Researcher: The target is the UPF0223 protein UAU_03988 from Bacilli: MDNYSYPIDPEWSREEMITVINFLNLVEQANESGVETQVFLEGYQKFKQVIRSIGEEKRIGREFEAASGYSLYRTVQAAKKEAKKRLKMN

The starting antibody Fv, numbered sequentially along each chain, is: VH: EVQLVQSGAEVKKPGASVKVSCKASGYTSTIRVIHWVRQAPGQGLEWIGYINTKIDLTTYARKFQGRVTMTADTSTSTVYMELSSLRSEDTAVYYCARILFSLGLSFLYWGQGTLVTVSS VL: DVQVTQSPSSLSASVGDRVTITCRSSQSIFSGGRLYFLSWYLHKPGKAPQLLIYETSKLHSGVPDRFSGSGSGTDFTLTISSLQPEDFATYYCQQSSFSTFTFGQGTKVEIK

This is the structural model for those sequences.
């Protein structure tokens, strides 16, 4: 359990935050208008380089789904199986 | 275009309940997450909570725990917010709203508002 | 719990003035491995709030560029570089995360 009160150095986490935000934007796009499958998968690989533990990925996915209604897990699973150039959830 | 259309104004007595509806329409008409926000006369905006219909989750601000219930009818793309044990300070305009992650979890789409007046 | 405090509560200004409103949050943008976002809204009586700024400094589509946002850590600022007649309204900051959504108490901008 992380008991930090909060990080004070936004510059330390800026690039990591951008990478996480960019991937979650791709999850939103896939669940709305759609996104190129390869762009999504590349974003996921960068996301995994920042969020290295499965536990943290699951936590972020649950929090994002609660707030957005979009499943990170199901979107990733669909992207790995998608034969078409374009990924659109529904 | 996303639209959130709310039910009409209500006048209630103290101790009663009110149930406000919010119907979603547009190219993203499937309800996922709808928030409720109110503004009492002369007061600021106050977040009440949200309902997530995809995972059957409700989250309420602490102030409203025990008095608010949010439900949904996904077949009609409608959510409901019910506030019970009404008091005069619950007089407010109640908004439903939808956030977007791509806008930093900001409220972009708002209903037109529903005035609830609680008076003896 | 996220706490958000706006300053001032109200101000009087003339058309053409530079207006600055501040927002202080108990949480920074990057706190404890969690994402927090700060947004600014304009609110006029009888209308729904309008989004102005998201992610601290990003201007929402259709919002005039006289509006700008800045901030770091726990301190955030909305600036109107040259106040226009349509800018007389109440302004709110709002900090959000995946689990919390907190408005400041508002800043009423009135005609002097």
């Amino acid at each position: 359990m992380d008991n930090y009160s909060y990080p004070i150095d936004p510059e330390w986490s800026r690039e990591e935050m951008i990478t996480v935000i960019n991937f979650l934007n791709l999850v939103e796009q896939a669940n709305e208008s759609g996104v190129e499958t390869q762009v999504f998968l590349e974003g996921y690989q960068k996301f995994k380089q920042v969020i290295r533990s499965i536990g943290e990925e699951k936590r972020i996915g649950r929090e994002f789904e609660a707030a957005s209604g979009y499943s990170l897990y199901r979107t990733v699973q669909a992207a790995k199986k998608e034969a078409k150039k374009r990924l659109k959830m529904n | 275009e996303v639209q959130l259309v709310q039910s009409g104004a209500e006048v209630k007595k103290p101790g009663a309940s009110v149930k406000v509806s919010c119907k979603a329409s547009g190219y993203t008409s499937t309800i996922r997450v709808i928030h409720w926000v109110r503004q009492a006369p002369g007061q600021g905006l106050e977040w009440i909570g949200y309902i997530n219909t995809k995972i059957d989750l409700t989250t309420y601000a602490r102030k409203f725990q025990g008095r608010v219930t949010m439900t949904a009818d996904t077949s009609t793309s409608t959510v409901y917010m019910e506030l019970s044990s009404l008091r005069s300070e619950d007089t407010a305009v109640y908004y439903c709203a939808r956030i977007l992650f791509s806008l930093g979890l900001s409220f972009l789409y708002w209903g037109q508002g529903t005035l609830v007046t609680v008076s003896s | 719990d996220v706490q958000v405090t706006q300053s001032p509560s109200s101000l009087s200004a003339s058309v053409g003035d530079r207006v600055t409103i501040t927002c202080r949050s108990s949480q920074s943008i990057f706190s404890g491995g969690r994402l927090y976002f700060l947004s600014w809204y304009l609110h006029k009586p009888g209308k729904a709030p309008q989004l102005l700024i998201y992610e601290t400094s990003k201007l929402h589509s259709g919002v005039p560029d006289r509006f700008s946002g800045s901030g770091s850590g726990t301190d955030f600022t909305l600036t109107i570089s040259s106040l226009q007649p349509e800018d007389f309204a109440t302004y709110y900051c709002q900090q959000s995360s995946f689990s919390t959504f907190t408005f400041g108490q508002g800043t009423k901008v009135e005609i002097k």

Modeller: All structures and binding effects here are computed predictions, not measurements.

Researcher: Light-chain Phe37, in CDR-L1, rests against target Ile21. What does Phe37Tyr do?

Modeller: Predicted binding is much weaker, with no reliable placement of the antibody. The added hydroxyl may be costly to bury against a hydrophobic side chain. The starting design remains the template, the basis for each variant until one improves on it.

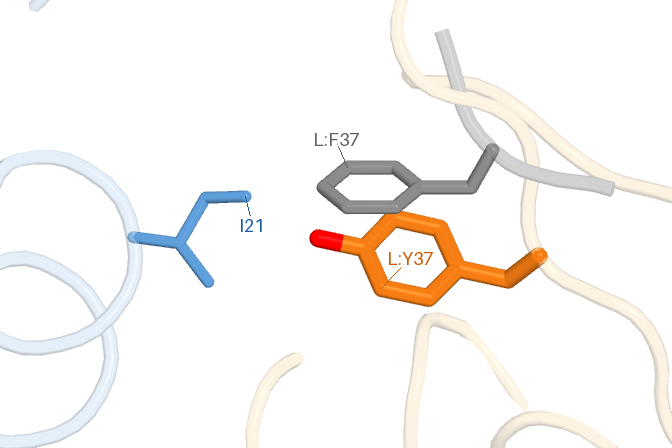
Light-chain Phe37Tyr beside target Ile21, with the old side chain gray, the new one orange and the target blue. Throughout, dashed lines are the polar contacts of just the one model drawn; the text goes by what most predictions agree on, which may be fewer bonds.

Researcher: And heavy-chain Val33Gln, where the CDR-H1 valine touches target Ser68?

Modeller: The modelled interface deteriorates sharply and its geometry becomes uncertain. Glutamine may fit poorly where compact, branched valine sits.

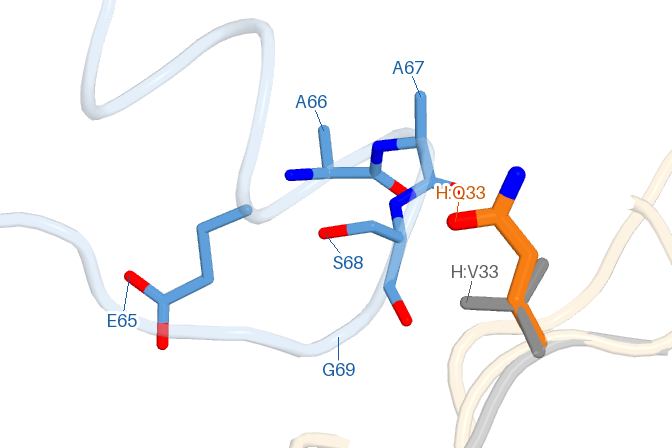
Heavy-chain Val33Gln overlaid on the template's pose, near target Ala67, Ser68 and Gly69.

Researcher: Heavy-chain Phe101, in CDR-H3, lies against target Ile21, Leu24, Asn25 and Phe64, and its backbone hydrogen-bonds to Glu28. Light-chain Ser31, in CDR-L1, has no consistent contact. What about heavy-chain Phe101Trp + light-chain Ser31Thr?

Modeller: This variant is predicted to bind far worse and has no dependable pose. The larger indole could crowd that mostly hydrophobic patch, though the two effects cannot be separated.

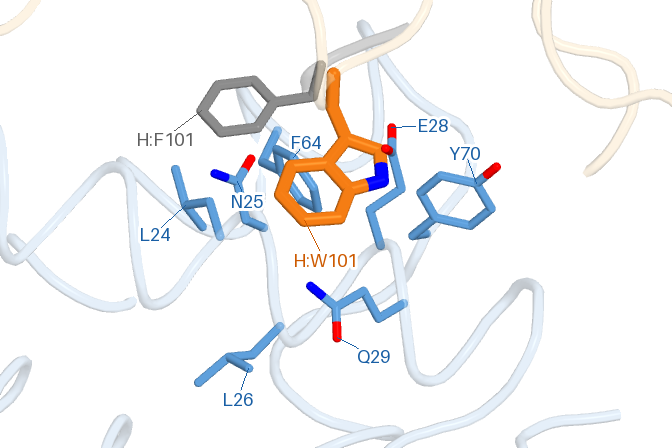
Heavy-chain Phe101Trp overlaid on the template's pose, near target Leu24, Asn25 and Phe64.

Researcher: The backbone of light-chain Gly33, in CDR-L1, hydrogen-bonds to target Arg59. How does Gly33Arg fare?

Modeller: Predicted affinity is far lower, and the contacts are unresolved. The loop may need glycine's flexibility, or the added positive charge may repel target Arg59.

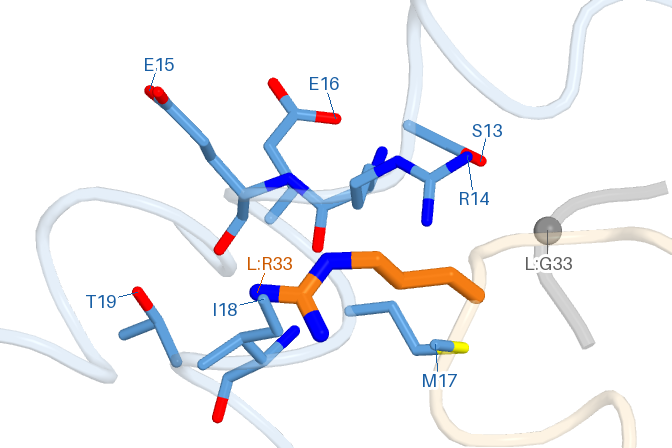
Light-chain Gly33Arg overlaid on the template's pose, near target Arg14, Glu16 and Met17.

Researcher: Heavy-chain Phe101Val + light-chain Phe30Ser changes the ring on the hydrophobic patch and a CDR-L1 ring touching target Met17. What follows?

Modeller: It is expected to be a much weaker binder, with no clear docking arrangement. Both replacements remove nonpolar surface, and either could be responsible.

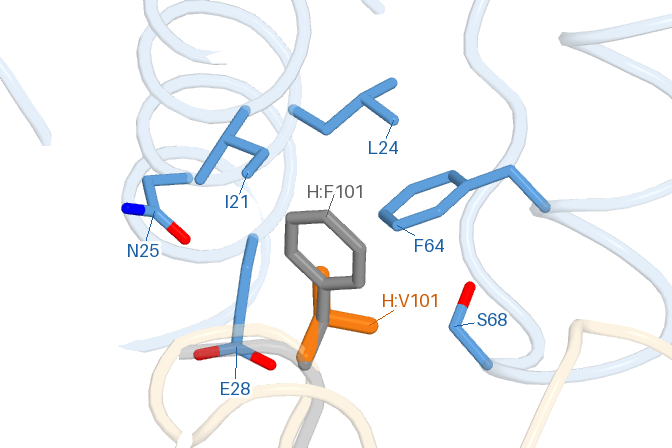
Heavy-chain Phe101Val overlaid on the template's pose, near target Ile21, Leu24 and Phe64.

Researcher: What of heavy-chain Phe101Trp + light-chain Phe98Ser? The latter phenylalanine, in CDR-L3, covers target Glu63, Phe64 and Ala67.

Modeller: Predicted binding is far weaker, and no trustworthy pose emerges. Enlarging one ring and removing the other may spoil the fit around target Phe64, which both touch in the template.

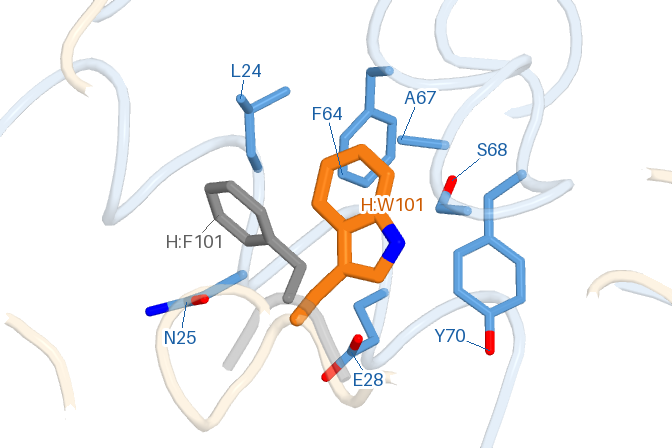
Heavy-chain Phe101Trp overlaid on the template's pose, near target Leu24, Phe64 and Ala67.

Researcher: The light chain has its own Phe101, in CDR-L3, without a lasting target contact. What does light-chain Phe101Tyr do?

Modeller: The modelled interface improves, and this variant becomes the template. Tyrosine only grazes target Ala67, so the contacts do little to explain the gain.

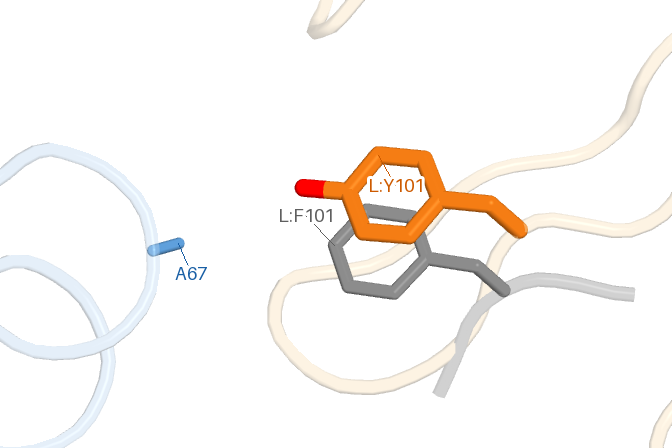
Light-chain Phe101Tyr beside target Ala67.

Researcher: Nearby light-chain Ser97 also lacks a consistent contact. What about Ser97Asn?

Modeller: Predicted affinity is much lower. Asparagine finds no stable partner on the target either, leaving the loss unexplained.

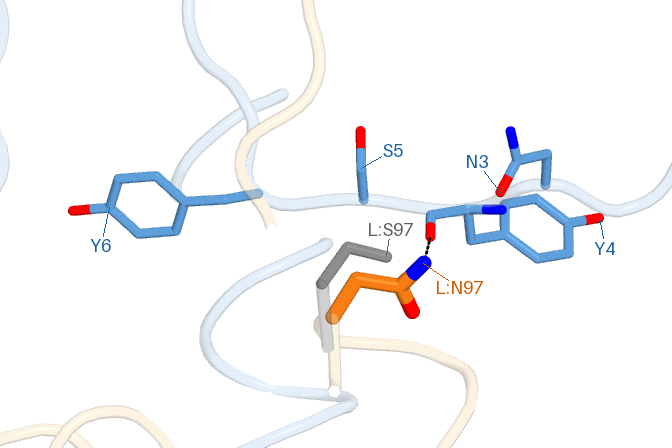
Light-chain Ser97Asn near target Asn3, Tyr4, Ser5 and Tyr6.

Researcher: Heavy-chain Val33Ser + Leu57Val alters the valine on target Ser68 and a CDR-H2 leucine on target Ala66. How does it compare?

Modeller: It is predicted to bind much worse, and its placement is uncertain. Shortening both side chains could loosen packing along that helix, although neither replacement is isolated.

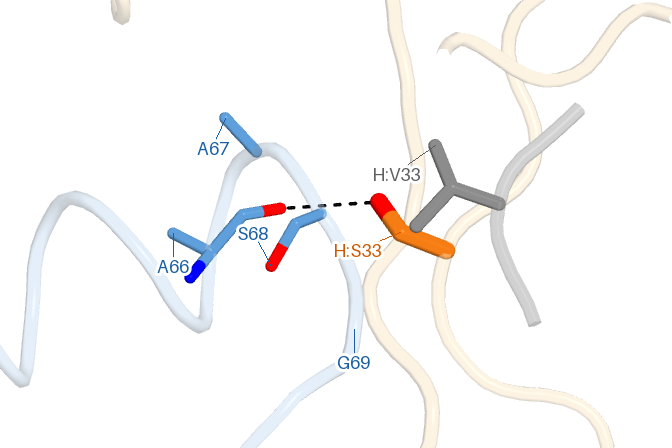
Heavy-chain Val33Ser near target Ala66, Ala67 and Ser68.

Researcher: Heavy-chain Ser102, in CDR-H3, hydrogen-bonds to target Glu28 through both backbone and side chain. What happens with Ser102Lys?

Modeller: The modelled interface deteriorates greatly. Only the backbone bond survives, and no salt bridge forms. Despite its complementary charge, lysine is probably too long to stand in for the hydroxyl.

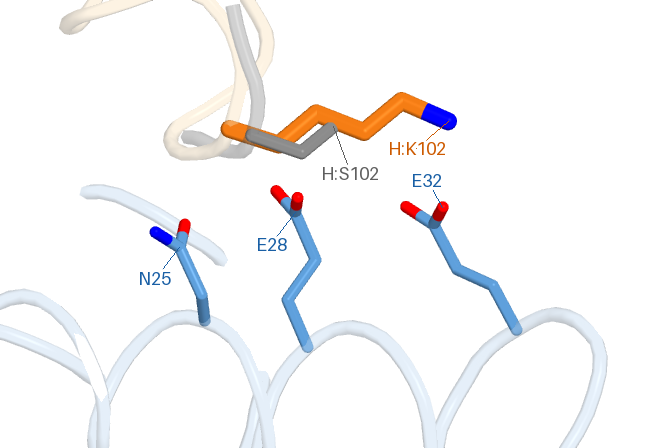
Heavy-chain Ser102Lys near target Asn25, Glu28 and Glu32.

Researcher: And heavy-chain Phe101Leu + light-chain Phe37Leu, replacing two rings that both touch target Ile21?

Modeller: Predicted binding is much weaker, without a credible pose. Leucine is still hydrophobic, which suggests that aromatic size or shape matters at one or both positions.

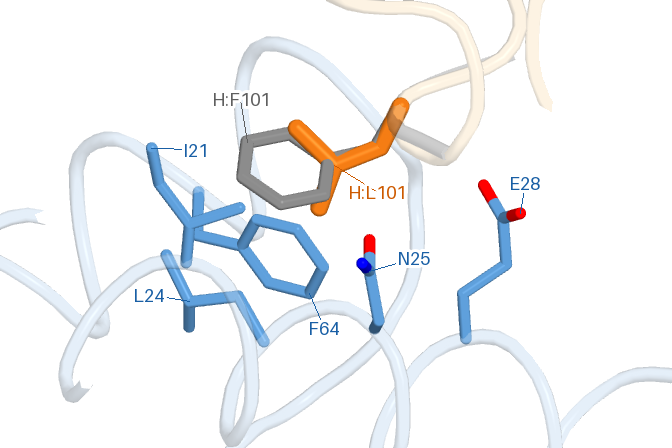
Heavy-chain Phe101Leu overlaid on the template's pose, near target Ile21, Leu24 and Phe64.

Researcher: Heavy-chain Arg32, in CDR-H1, touches target Tyr70 and hydrogen-bonds to the target backbone at Gly69. Heavy-chain Asn52, in CDR-H2, bonds to that backbone at Glu65 and Ala66. What does Arg32His + Asn52Gly give?

Modeller: The expected result is a far weaker binder with no settled orientation. Histidine has less reach and glycine has no side chain, so the grip on the helix end is probably lost.

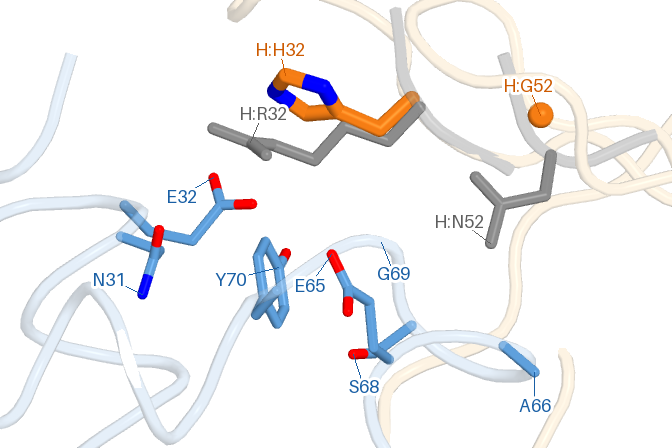
Heavy-chain Arg32His + Asn52Gly overlaid on the template's pose, near target Glu65, Ala66, Gly69 and Tyr70.

Researcher: What about heavy-chain Lys54Glu + Leu100Lys? The CDR-H2 lysine rests on target Gly69, and the CDR-H3 leucine just brushes target Glu28.

Modeller: Predicted affinity is higher, and both replacements enter the template. Heavy-chain Lys100 lies against target Glu28 and forms salt bridges with it and Glu32. Heavy-chain Glu54 still touches target Gly69 but approaches the like-charged Glu65. The bridges seem the likelier benefit, though the pair cannot establish that.

The pose also shifts: heavy-chain Phe101 gains contacts with target Tyr6, and heavy-chain Ser102 with target Asn25. Heavy-chain Arg98 loses its bridge to target Glu32, while heavy-chain Leu57 and light-chain Leu35 leave target Ala66 and Ile21, respectively.

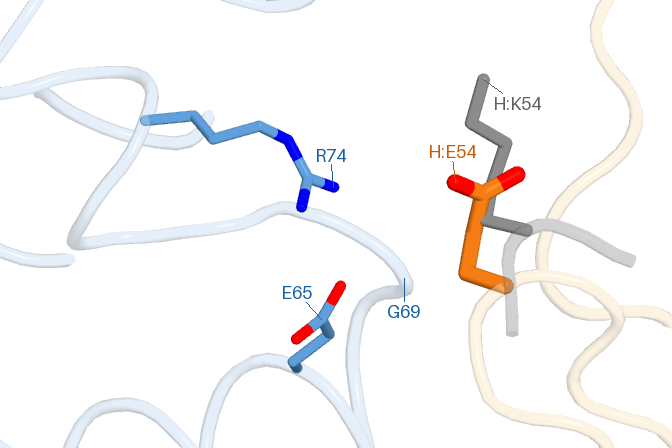
Heavy-chain Lys54Glu near target Glu65, Gly69 and Arg74.

Researcher: In this template, light-chain Ser31 skims target Tyr4, Ile8 and Met17, and light-chain Ser97 shares a backbone-to-backbone hydrogen bond with target Ser5. How does Ser31Asp + Ser97Asn fare?

Modeller: It is predicted to bind better and becomes the template. Neither new residue holds a target contact, but the antibody moves again. Heavy-chain Leu57 and light-chain Leu35 regain their packing, and heavy-chain Tyr50 hydrogen-bonds to the backbone of target Ala66. Heavy-chain Glu54 moves clear of target Glu65, and heavy-chain Phe101 releases target Tyr6.

The benefit may therefore be indirect. Since Ser97Asn alone is strongly unfavorable in the earlier template, either its partner or the changed background may matter.

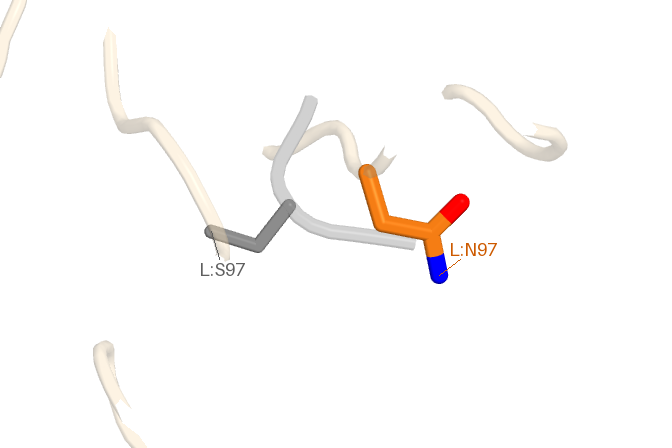
Light-chain Ser97Asn, with the previous binder overlaid on the new pose and no target residue close enough to draw.

Researcher: Heavy-chain Ser102Gln + light-chain Phe98Ile changes the serine at target Asn25 and Glu28, and the ring over target Glu63, Phe64 and Ala67. What is the effect?

Modeller: The modelled interface deteriorates substantially. Glutamine keeps both hydrogen bonds to target Glu28, but isoleucine misses target Phe64, and the pose shifts, taking heavy-chain Phe101 off target Asn25. Lost packing is a plausible cause, though either replacement could contribute.

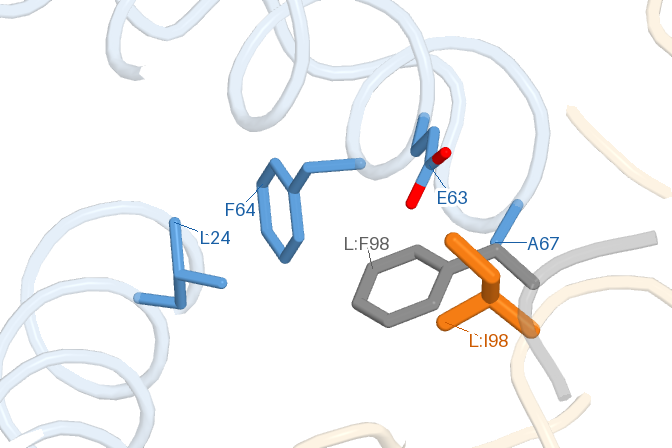
Light-chain Phe98Ile near target Leu24, Glu63, Phe64 and Ala67.

Researcher: And heavy-chain Asn52Lys, replacing the amide bonded to the target backbone at Glu65 and Ala66?

Modeller: Predicted affinity is far lower, with no reliable bound arrangement. Lysine, like glycine, probably cannot reproduce asparagine's short-range hydrogen bonds.

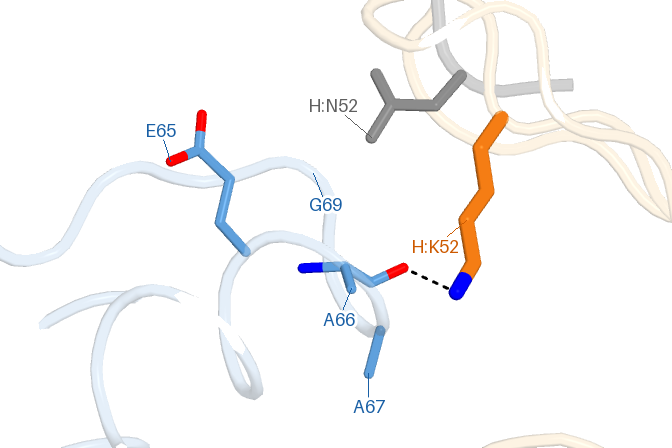
Heavy-chain Asn52Lys near target Glu65, Ala66 and Gly69.

Researcher: Which design is best overall?

Modeller: It carries heavy-chain Lys54Glu + Leu100Lys and light-chain Ser31Asp + Ser97Asn + Phe101Tyr. Its interface is confidently modelled, and predicted binding is much stronger than at the start. Its sequence is: VH: EVQLVQSGAEVKKPGASVKVSCKASGYTSTIRVIHWVRQAPGQGLEWIGYINTEIDLTTYARKFQGRVTMTADTSTSTVYMELSSLRSEDTAVYYCARIKFSLGLSFLYWGQGTLVTVSS VL: DVQVTQSPSSLSASVGDRVTITCRSSQSIFDGGRLYFLSWYLHKPGKAPQLLIYETSKLHSGVPDRFSGSGSGTDFTLTISSLQPEDFATYYCQQSNFSTYTFGQGTKVEIK

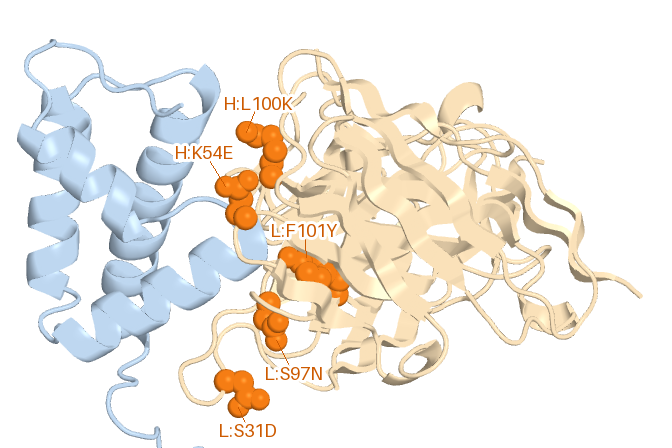
The final complex, with the target pale blue, the binder pale orange and side chains that differ from the start as orange spheres.

Researcher: What does this target want from a binder?

Modeller: The predictions favor phenylalanines at heavy-chain 101 and light-chain 30, 37 and 98, covering target Met17, Ile21, Leu24 and Phe64, although only position 37 is changed alone. Around target residues 65 to 70, they favor hydrogen bonds from heavy-chain Arg32, Tyr50 and Asn52, with nonpolar packing from heavy-chain Val33 and Leu57. Target Glu28 and Glu32 appear to suit lysine at heavy-chain 100, introduced alongside Glu54, with a small hydroxyl at heavy-chain 102 bonding to Glu28.

They argue against resizing those rings, adding a hydroxyl at light-chain 37, or making heavy-chain 33 polar. Positive charge seems to need precise placement: it accompanies a predicted gain at heavy-chain 100, but large losses at heavy-chain 52 and 102 and light-chain 33.